# Designing an antibody Fv against a helical, charge-studded phage protein

The target is a phage protein from Eubacteriales, and the binder is an antibody Fv with a heavy chain (HC) and a light chain (LC). The chosen site is mostly helical, with a short loop beside it. Acidic and basic side chains sit close together there, broken up by a few aromatic and greasy patches. A binder must therefore match charges of both signs at short range and still find enough nonpolar surface to bury. Structures and outcomes here are all computed; nothing has been measured.

Target: MNEFAKMIYEQWSKDNDDRNVYFQKGKELHEELQEILSYKLSEKVYMEFCESCLEVEENAFIDGFAYACKCISNGKIEFGGADHE

Starting HC and LC: VH: QVQLQQSGPGLVKPSQTLSLTCGISGDSITSGRVLWNWLRQSPSRGLEWLGRTYYEGGWHNDYAVSMKSRITINPDTSRNQFSLQLNSVTPEDTAVYYCARINVKVSSGGDGRSAVWGRGTLVTVSS VL: QSVLTQPPSASGTPGQRVTISCSGSSSNIGIAGVNWYQQVPGKPPKLLIYYSIMRPSGVSDRFSGSKSGTSASLAISGLQSEDEADYYCEAFDYDLDESVFGGGTKLTVL

Modelled complex:
């Protein structure tokens, strides 16, 4: 499951190249920090922030995908339009 | 637009010092959040970072570990340029040498990194 | 001998999607952003991707980057003959305190 979900995540991330906008808050933070911190420290802090965001994105995607698959496999979803048939 | 003009000899004899200069137009060498780099490229080692200089409350230099004993990068604010000196060269130092401006100043509405490279200088180390 | 590892070559036909990998370590790609450069023969490198996934202004949206763990990838969609070039990955290494490069990947468009 996790290996398959990772493969799906990797394909999704390649197909969604507009993700740069997701990091707008990170850019705003980096812009503020660069006025206070040295170059090397501000770069390191920003990189750690970005890495954390990517890690959360990947884990959330994988967990959400696995949860959806579990819901589908554990039971039928019945829709009100065609109950006898 | 920022442009970099490289100059220096293309032939250097073994054991001598390789000296190159990178002139800057369209920017100041003391601009904050800008890194002034030297790199080189050869068929045997590919692209190598040699070192950099930048201004942040004073001048800072970083050098590749393999180069520290032989390299000096000097900023020249009056001429708006920076130089590379590599001592005790051998034929293994034959490469195309590049200077590069790396802008790491972040604007939330713009690019967070940009690069401008010089055209490159082939330096041959040969007797 | 390059600190970052890239395949020496890659190929594709026009219109295809091609990926180029870059493998590093916890002291570089694991905690630093990955930059990608395109180098056309006879020209200096050109920045395509910075901070692993970001694209500078003026770079085609056919180029995209990704990063997972200590590995990074450059993807080129809608492959064109103009994409035939050498591609380099680069990251800062916090143990060495220097920028490190991959050995480069020569992309051939068939």
């Amino acid at each position: 499951m996790n290996e398959f979900a990772k493969m799906i995540y990797e394909q999704w991330s390649k197909d969604n190249d507009d993700r740069n906008v997701y990091f707008q808050k990170g850019k705003e933070l980096h812009e503020e920090l660069q006025e206070i911190l040295s170059y090397k420290l501000s770069e390191k802090v920003y990189m750690e922030f970005c890495e954390s965001c990517l890690e959360v994105e990947e884990n959330a995607f994988i967990d959400g995908f696995a949860y959806a698959c579990k819901c589908i496999s554990n039971g039928k979803i019945e829709f009100g339009g065609a109950d006898h048939e | 637009q920022v442009q970099l003009q490289q100059s220096g000899p293309g032939l250097v004899k073994p054991s001598q010092t390789l000296s190159l200069t990178c002139g800057i137009s369209g920017d100041s060498i003391t601009s904050g959040r800008v890194l002034w780099n030297w790199l080189r490229q050869s068929p045997s080692r590919g692209l190598e970072w040699l070192g950099r200089t930048y201004y942040e409350g004073g001048w800072h230099n970083d050098y590749a570990v393999s180069m520290k004993s032989r390299i000096t990068i000097n900023p020249d604010t009056s001429r708006n340029q920076f130089s590379l000196q590599l001592n005790s060269v051998t034929p293994e130092d034959t490469a195309v040498y590049y200077c590069a401006r790396i802008n790491v100043k972040v604007s939330s509405g713009g690019d967070g990194r940009s690069a401008v490279w010089g055209r490159g200088t082939l330096v041959t180390v040969s007797s | 001998q390059s600190v970052l590892t890239q395949p020496p070559s890659a190929s594709g036909t026009p219109g295809q999607r091609v990926t180029i990998s870059c493998s590093g370590s916890s002291s570089n790609i694991g905690i630093a952003g990955v930059n990608w450069y395109q180098q056309v023969p006879g020209k200096p490198p050109k920045l395509l991707i910075y901070y692993s996934i970001m694209r500078p202004s003026g770079v085609s949206d056919r180029f995209s980057g990704s990063k997972s763990g200590t590995s990074a990838s450059l993807a080129i969609s809608g492959l064109q003959s103009e994409d035939e070039a050498d591609y380099y990955c680069e990251a800062f290494d916090y143990d060495l305190d220097e920028s490190v490069f991959g050995g480069g990947t020569k992309l051939t468009v068939l």

Residues are numbered sequentially along each chain, not by an antibody scheme. Each mutant is compared with the running best, which at first is the starting design.

## HC L35S + LC G30F + LC G33F

This mutant changes one CDR-H1 residue and two in CDR-L1, and it is predicted to bind worse. The running best stays. There, HC Leu35 rests on target Tyr39, LC Gly33 only grazes target Met47, and LC Gly30 has no steady contact. The mutant's predicted placement is too uncertain to read new contacts from. One possible reason is crowding, since two glycines become bulky phenylalanines.

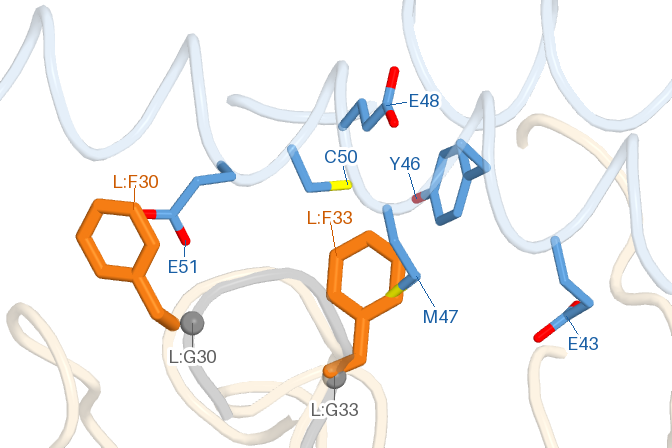
LC G30F and G33F laid onto the earlier design's pose near target Glu43, Met47 and Glu51, with old side chains gray, new ones orange and target residues blue. In every panel, a dashed line is a polar contact in that particular model; the discussion ignores those that don't recur across predictions.

## HC K105R + HC V106Y + HC G110S

With all three mutations in CDR-H3, computed binding stays about level, and the running best is kept. HC Lys105 has only a marginal contact with target Gln34, while Arg105 forms a salt bridge with target Glu35. Tyr106 keeps Val106's contact with target His30 and its backbone H-bond to Gln34, and adds contact with Lys27. Ser110 loses Gly110's slight touch on Lys27. The contacts don't explain why these gains bring no advantage.

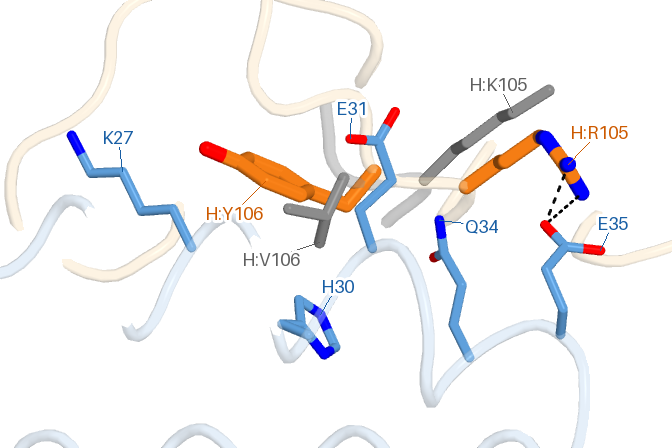
HC K105R and V106Y near target Lys27, His30, Gln34 and Glu35.

## HC L35K + HC Y54K + LC Y51Q + LC Y94N

Computed binding goes down sharply for this mutant, which alters CDR-H1, CDR-H2, CDR-L2 and CDR-L3. It is not carried forward. In the running best, HC Leu35 covers target Tyr39, and HC Tyr54 sits at the edge of Tyr39 and Lys40. LC Tyr51 H-bonds to target Glu43 and lies against Tyr46 and Met47, while LC Tyr94 covers Lys44. No reliable new pose emerges. Lysine at HC 54 probably fits poorly because it brings positive charge toward target Lys40, but the four mutations cannot be separated.

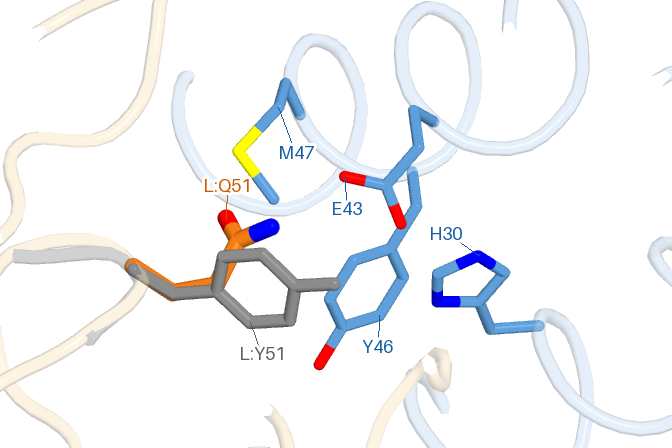
LC Y51Q laid onto the earlier design's pose, near target His30, Glu43, Tyr46 and Met47.

## HC V104H + HC S108Y + LC I53F

This mutant, with two mutations in CDR-H3 and one in CDR-L2, is predicted to bind better and becomes the running best. HC His104 keeps Val104's contact with target Tyr39. HC Tyr108 retains the backbone H-bond to Glu31, gains an H-bond to His30 and lies against Lys27, His30 and Glu31. LC Phe53 holds Ile53's contact with Phe23 and extends to Asn20. Elsewhere, HC Arg33 gives up its H-bonds to the backbone of Gln34 and Leu37 for a salt bridge with Glu35. The aromatic ring at LC 53 plausibly suits target Phe23, though credit belongs to the group.

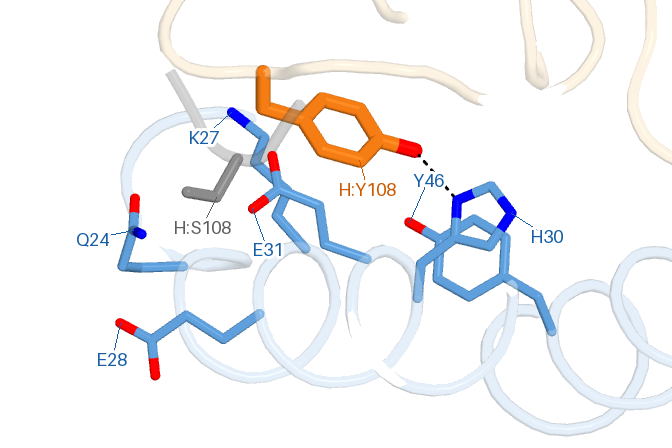
HC S108Y near target Lys27, Glu28, His30 and Glu31.

## HC L35F + HC Y108N + LC G33F + LC M54R

Spread over CDR-H1, CDR-H3, CDR-L1 and CDR-L2, these mutations give a mutant predicted to bind far worse, so the running best remains. Before the change, HC Leu35 meets target Tyr39, HC Tyr108 engages Lys27, His30 and Glu31, and LC Met54 covers Lys27. LC Gly33 has only a faint contact with Met47. The new contacts cannot be read with confidence. Arginine at LC 54 may be repelled by target Lys27, one possible cost among four changes.

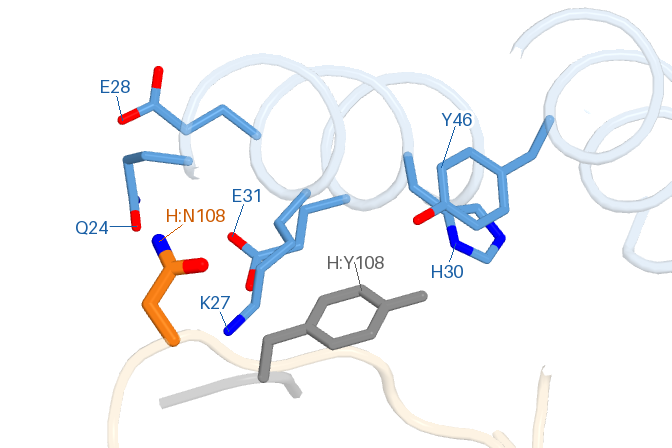
HC Y108N near target Lys27, Glu28, His30 and Glu31.

## HC K105Q + LC Y51F + LC F53L

Computed binding goes down for this mutant of CDR-H3 and CDR-L2, and the running best is unchanged. HC Gln105 loses Lys105's salt bridge with target Glu35 and keeps only a slight contact with Gln34. LC Phe51 still covers His30, Glu43 and Met47, but without Tyr51's H-bond to Glu43 or its contact with Tyr46. LC Leu53 keeps Asn20 and loses Phe23. LC Asp97 gains a salt bridge with Lys40. The likely cost lies in losing two polar pairings with target acids.

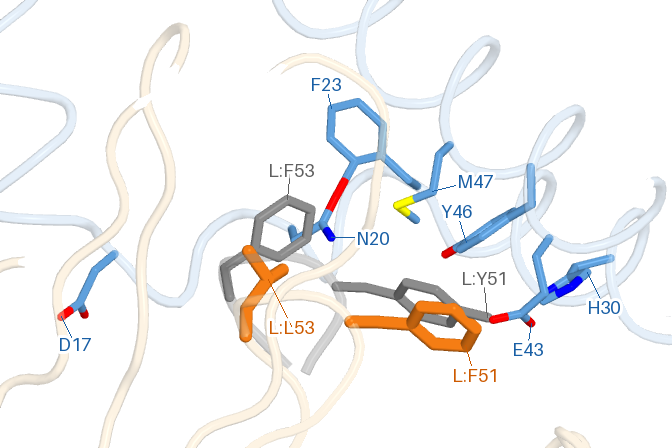
LC Y51F and F53L near target Asn20, Phe23, Glu43, Tyr46 and Met47.

## HC Y108S + LC A32K + LC M54F

This mutant, altered in CDR-H3, CDR-L1 and CDR-L2, is predicted to bind worse and is set aside. HC Ser108 keeps Tyr108's backbone H-bond to target Glu31 but drops the side-chain contacts with Lys27 and His30. LC Lys32 covers Met47, which Ala32 only grazed, and LC Phe54 adds Phe23 and Tyr46 to Met54's contact with Lys27. HC Lys105 also loses its salt bridge with Glu35. With gains and losses on both chains, the contacts don't settle the cause.

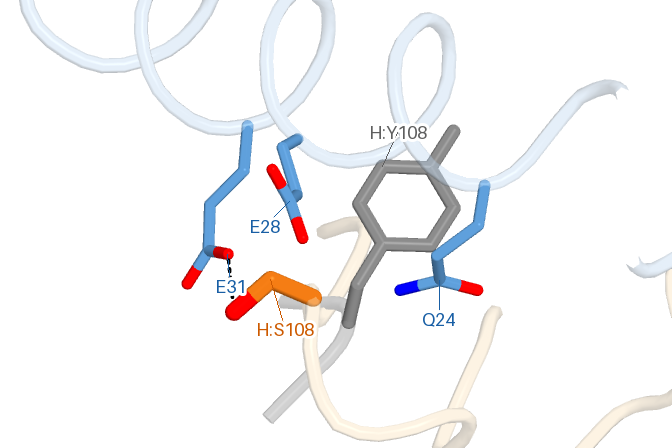
HC Y108S near target Gln24, Glu28 and Glu31, with the old binder laid onto the new pose.

## HC E56D + HC G109V + HC R113N + LC G30R

Here CDR-H2, CDR-H3 and CDR-L1 change together, and computed binding falls far below the running best, which stands. In that design, HC Glu56 lies over target Ser38 and H-bonds to the backbone of Tyr39, while HC Arg113 forms a salt bridge with Glu43. HC Gly109 and LC Gly30 have only marginal contacts, with Glu31 and Glu51. The mutant's pose is not dependable. Asn113 cannot supply the positive charge that pairs with Glu43, a plausible part of the loss.

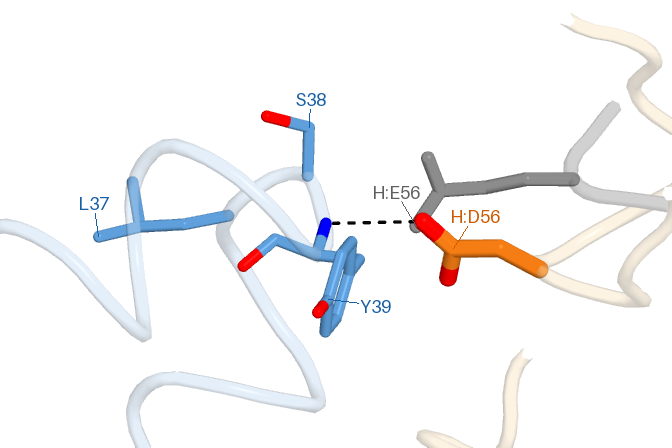
HC E56D near target Leu37, Ser38 and Tyr39.

## LC I29D + LC A32R + LC M54V

Two CDR-L1 mutations and one in CDR-L2 make a mutant that is predicted to bind better, and it becomes the running best. LC Arg32 forms a salt bridge with target Glu48 and covers Met47, where Ala32 had little contact. LC Val54 moves from Met54's contact with Lys27 to Phe23. LC position 29 has no steady contact before or after. On HC, Arg33 gives up its salt bridge with Glu35 but regains contact with Gln34. The opposite charge facing Glu48 probably helps, though no mutant isolates it.

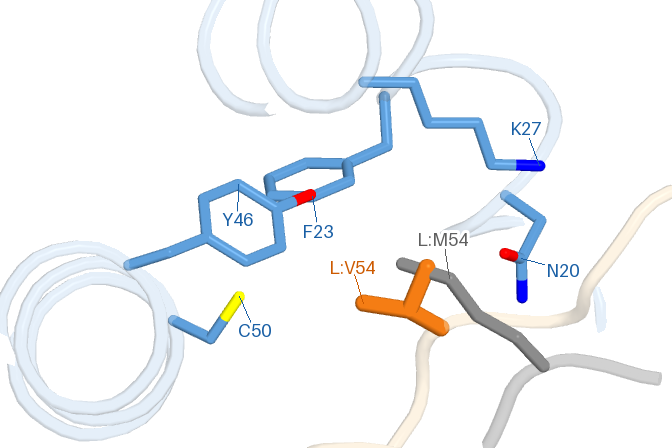
LC M54V near target Phe23, Lys27, Tyr46 and Cys50.

## HC S107D + LC F53Y + LC R55F

Computed binding goes down with this mutant of CDR-H3 and CDR-L2, so it is not adopted. HC Ser107 makes a backbone H-bond to target Glu31; Asp107 instead places a like charge nearby. LC Tyr53 stays against Arg19, Phe23 and Leu54 but loses Phe53's contact with Cys50 and backbone H-bond to Asn20. LC Phe55 still covers Asn20, without Arg55's backbone H-bonds to Asn20 and Lys27. Repulsion between Asp107 and Glu31 is one likely contributor.

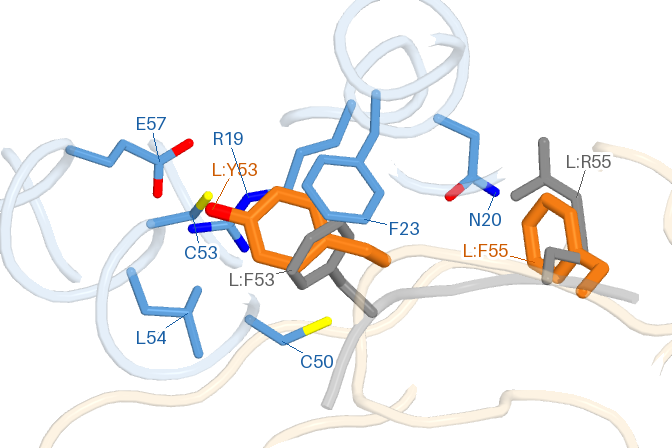
LC F53Y and R55F near target Arg19, Asn20, Phe23, Cys50 and Leu54.

## HC E56D + LC I31N + LC R32Q + LC D97E

This mutant, spanning CDR-H2, CDR-L1 and CDR-L3, is predicted to bind far worse, and the running best holds. HC Asp56 keeps Glu56's H-bond to the backbone of target Tyr39 but loses contact with the Tyr39 side of the patch. LC Asn31 loses a faint contact with Glu51. LC Gln32 retains only light touches on Met47 and Glu51, while LC Glu97 preserves Asp97's salt bridge with Lys40. Neutral Gln32 cannot replace Arg32's salt bridge with Glu48, which may account for part of the drop.

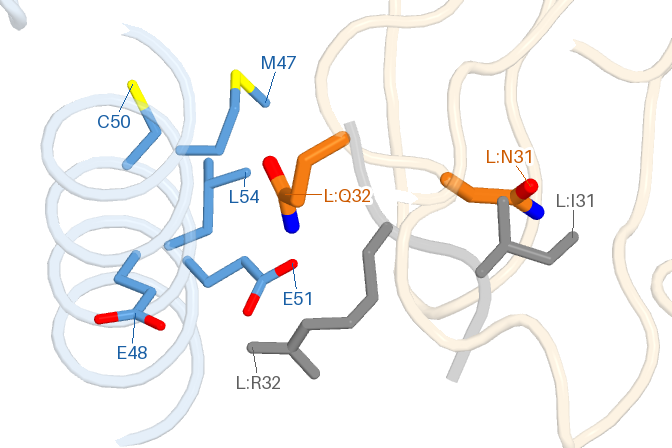
LC I31N and R32Q near target Met47, Glu48 and Glu51.

## HC L35W + HC R52L + LC Y94N

Changing CDR-H1, CDR-H2 and CDR-L3 leaves computed binding roughly where it was, and the running best is retained. HC Trp35 keeps Leu35's contact with target Tyr39 and reaches Lys40. HC Leu52 loses Arg52's contact with Tyr39, and LC Asn94 loses all of Tyr94's contacts with Glu43, Lys44 and Met47. HC His104 also leaves Tyr39. The contacts alone don't explain why such losses cost so little.

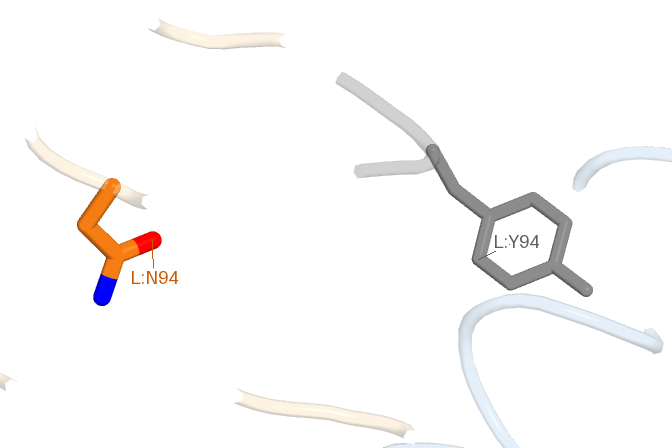
LC Y94N with the old binder laid onto the new pose, where no target residue is close enough to be drawn.

## HC G58R + HC Y108A + HC S114D + LC Y94F

This mutant of CDR-H2, CDR-H3 and CDR-L3 is predicted to bind better and becomes the running best. HC Ala108 loses Tyr108's contact with target Glu28 but keeps the backbone H-bond to Glu31. LC Phe94 preserves Tyr94's contacts with Glu43, Lys44 and Met47. HC positions 58 and 114 touch nothing steadily before or after. HC His104 gains an H-bond to Tyr39, while HC Ser107 loses its backbone H-bond to Glu31. These modest shifts don't clearly explain the gain.

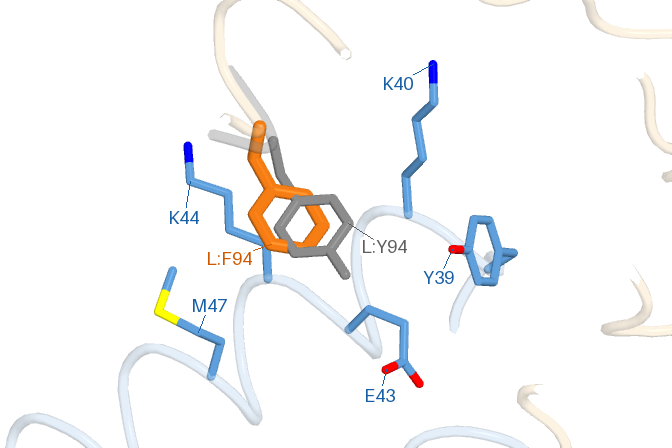
LC Y94F near target Glu43, Lys44 and Met47.

## HC R33Y + HC G57D + HC G110S

For this mutant of CDR-H1, CDR-H2 and CDR-H3, computed binding is about the same, and the running best stays in place. HC Arg33 H-bonds to target Ser42 and to the backbone of Gln34, Leu37 and Ser38; Tyr33 keeps only contact with Gln34. Positions 57 and 110 have no steady contact in either design. HC His104 switches its H-bond from Tyr39 to Gln34, and Ala108 loses its backbone H-bond to Glu31. Why these losses leave the prediction level is unclear.

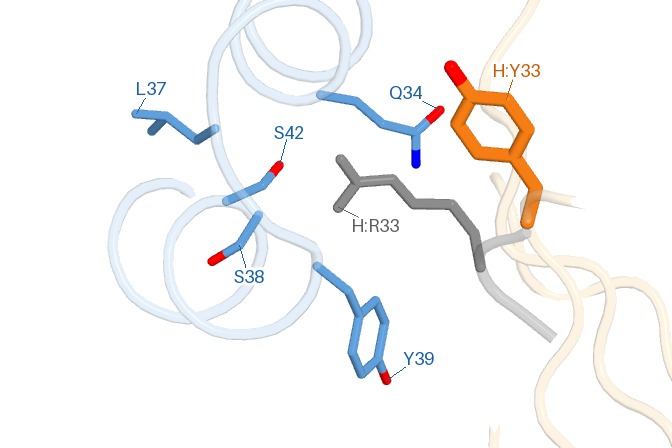
HC R33Y near target Gln34, Leu37, Ser38, Tyr39 and Ser42.

## HC R52Y + HC Y54F + HC R113Y + LC R55Y

Altered in CDR-H2, CDR-H3 and CDR-L2, this mutant is predicted to bind far worse, so the running best is kept. HC Tyr52 loses Arg52's H-bond to target Tyr39, while HC Phe54 still covers that residue. HC Tyr113 has no steady contact in place of Arg113's salt bridge with Glu43. LC Tyr55 covers Asn20 without Arg55's backbone H-bonds to Asn20 and Lys27. LC Asp97 also loses its salt bridge with Lys40. Removing the positive charge opposite Glu43 is a plausible cost.

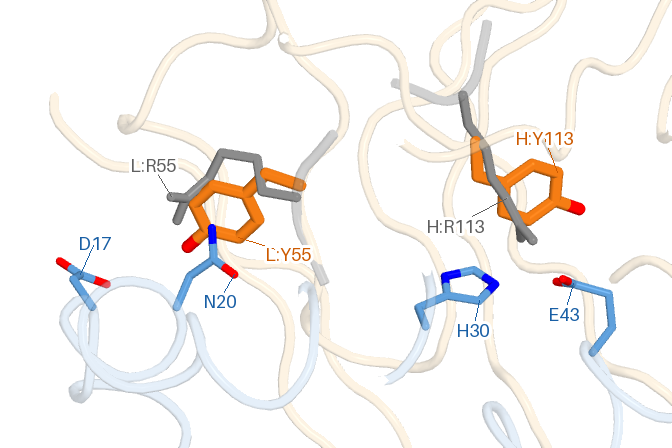
HC R113Y and LC R55Y near target Asn20, His30 and Glu43.

## The overall best

The best design is the mutant that added HC G58R + HC Y108A + HC S114D + LC Y94F to the earlier gains. It is predicted to bind far better than the starting design.

Best HC and LC: VH: QVQLQQSGPGLVKPSQTLSLTCGISGDSITSGRVLWNWLRQSPSRGLEWLGRTYYEGRWHNDYAVSMKSRITINPDTSRNQFSLQLNSVTPEDTAVYYCARINHKVSAGGDGRDAVWGRGTLVTVSS VL: QSVLTQPPSASGTPGQRVTISCSGSSSNDGIRGVNWYQQVPGKPPKLLIYYSFVRPSGVSDRFSGSKSGTSASLAISGLQSEDEADYYCEAFDFDLDESVFGGGTKLTVL

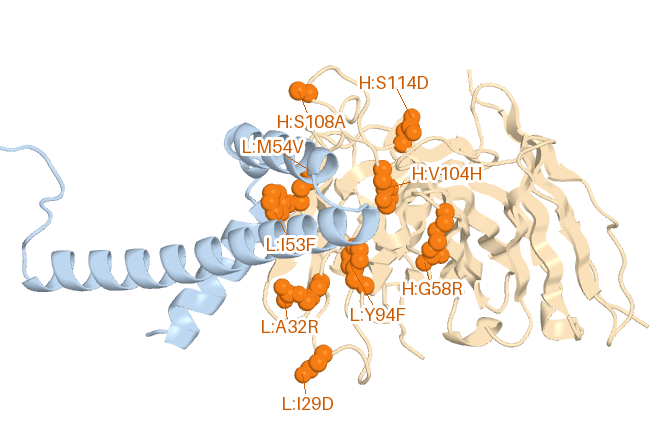
The whole final complex, with the target pale blue, the binder pale orange and the side chains that differ from the start as orange spheres.

## What this target wants from a binder

The predictions favor matching charges locally. HC Arg113 belongs opposite target Glu43; both neutral replacements came in far weaker groups. LC Arg32 suits Glu48, whereas Lys32 and Gln32 appeared in losing groups. HC Asp62 and LC Asp97 pair with Lys40, and LC Lys67 pairs with Glu51. Acid at HC 107, close to Glu31, is best avoided.

Around target Phe23, the predictions favor Phe at LC 53 and a small, greasy Val at LC 54. LC Tyr51 is worth keeping for both its ring and its H-bond to Glu43, and LC Arg55 for its backbone H-bonds. Near Tyr39, HC Leu35 and Glu56 remain the safer choices. Bulk at LC Gly33 came only with losses.

Other positions are less clear. HC 108 accepted Tyr in one improving group and Ala in another, so its backbone H-bond to Glu31 may matter more than its side chain. HC Arg33 makes many contacts, yet Tyr33 came at no predicted cost. Asn at LC 94 appeared in both a far weaker group and a level one. Because every mutant combined several mutations, these preferences are leads to test one at a time.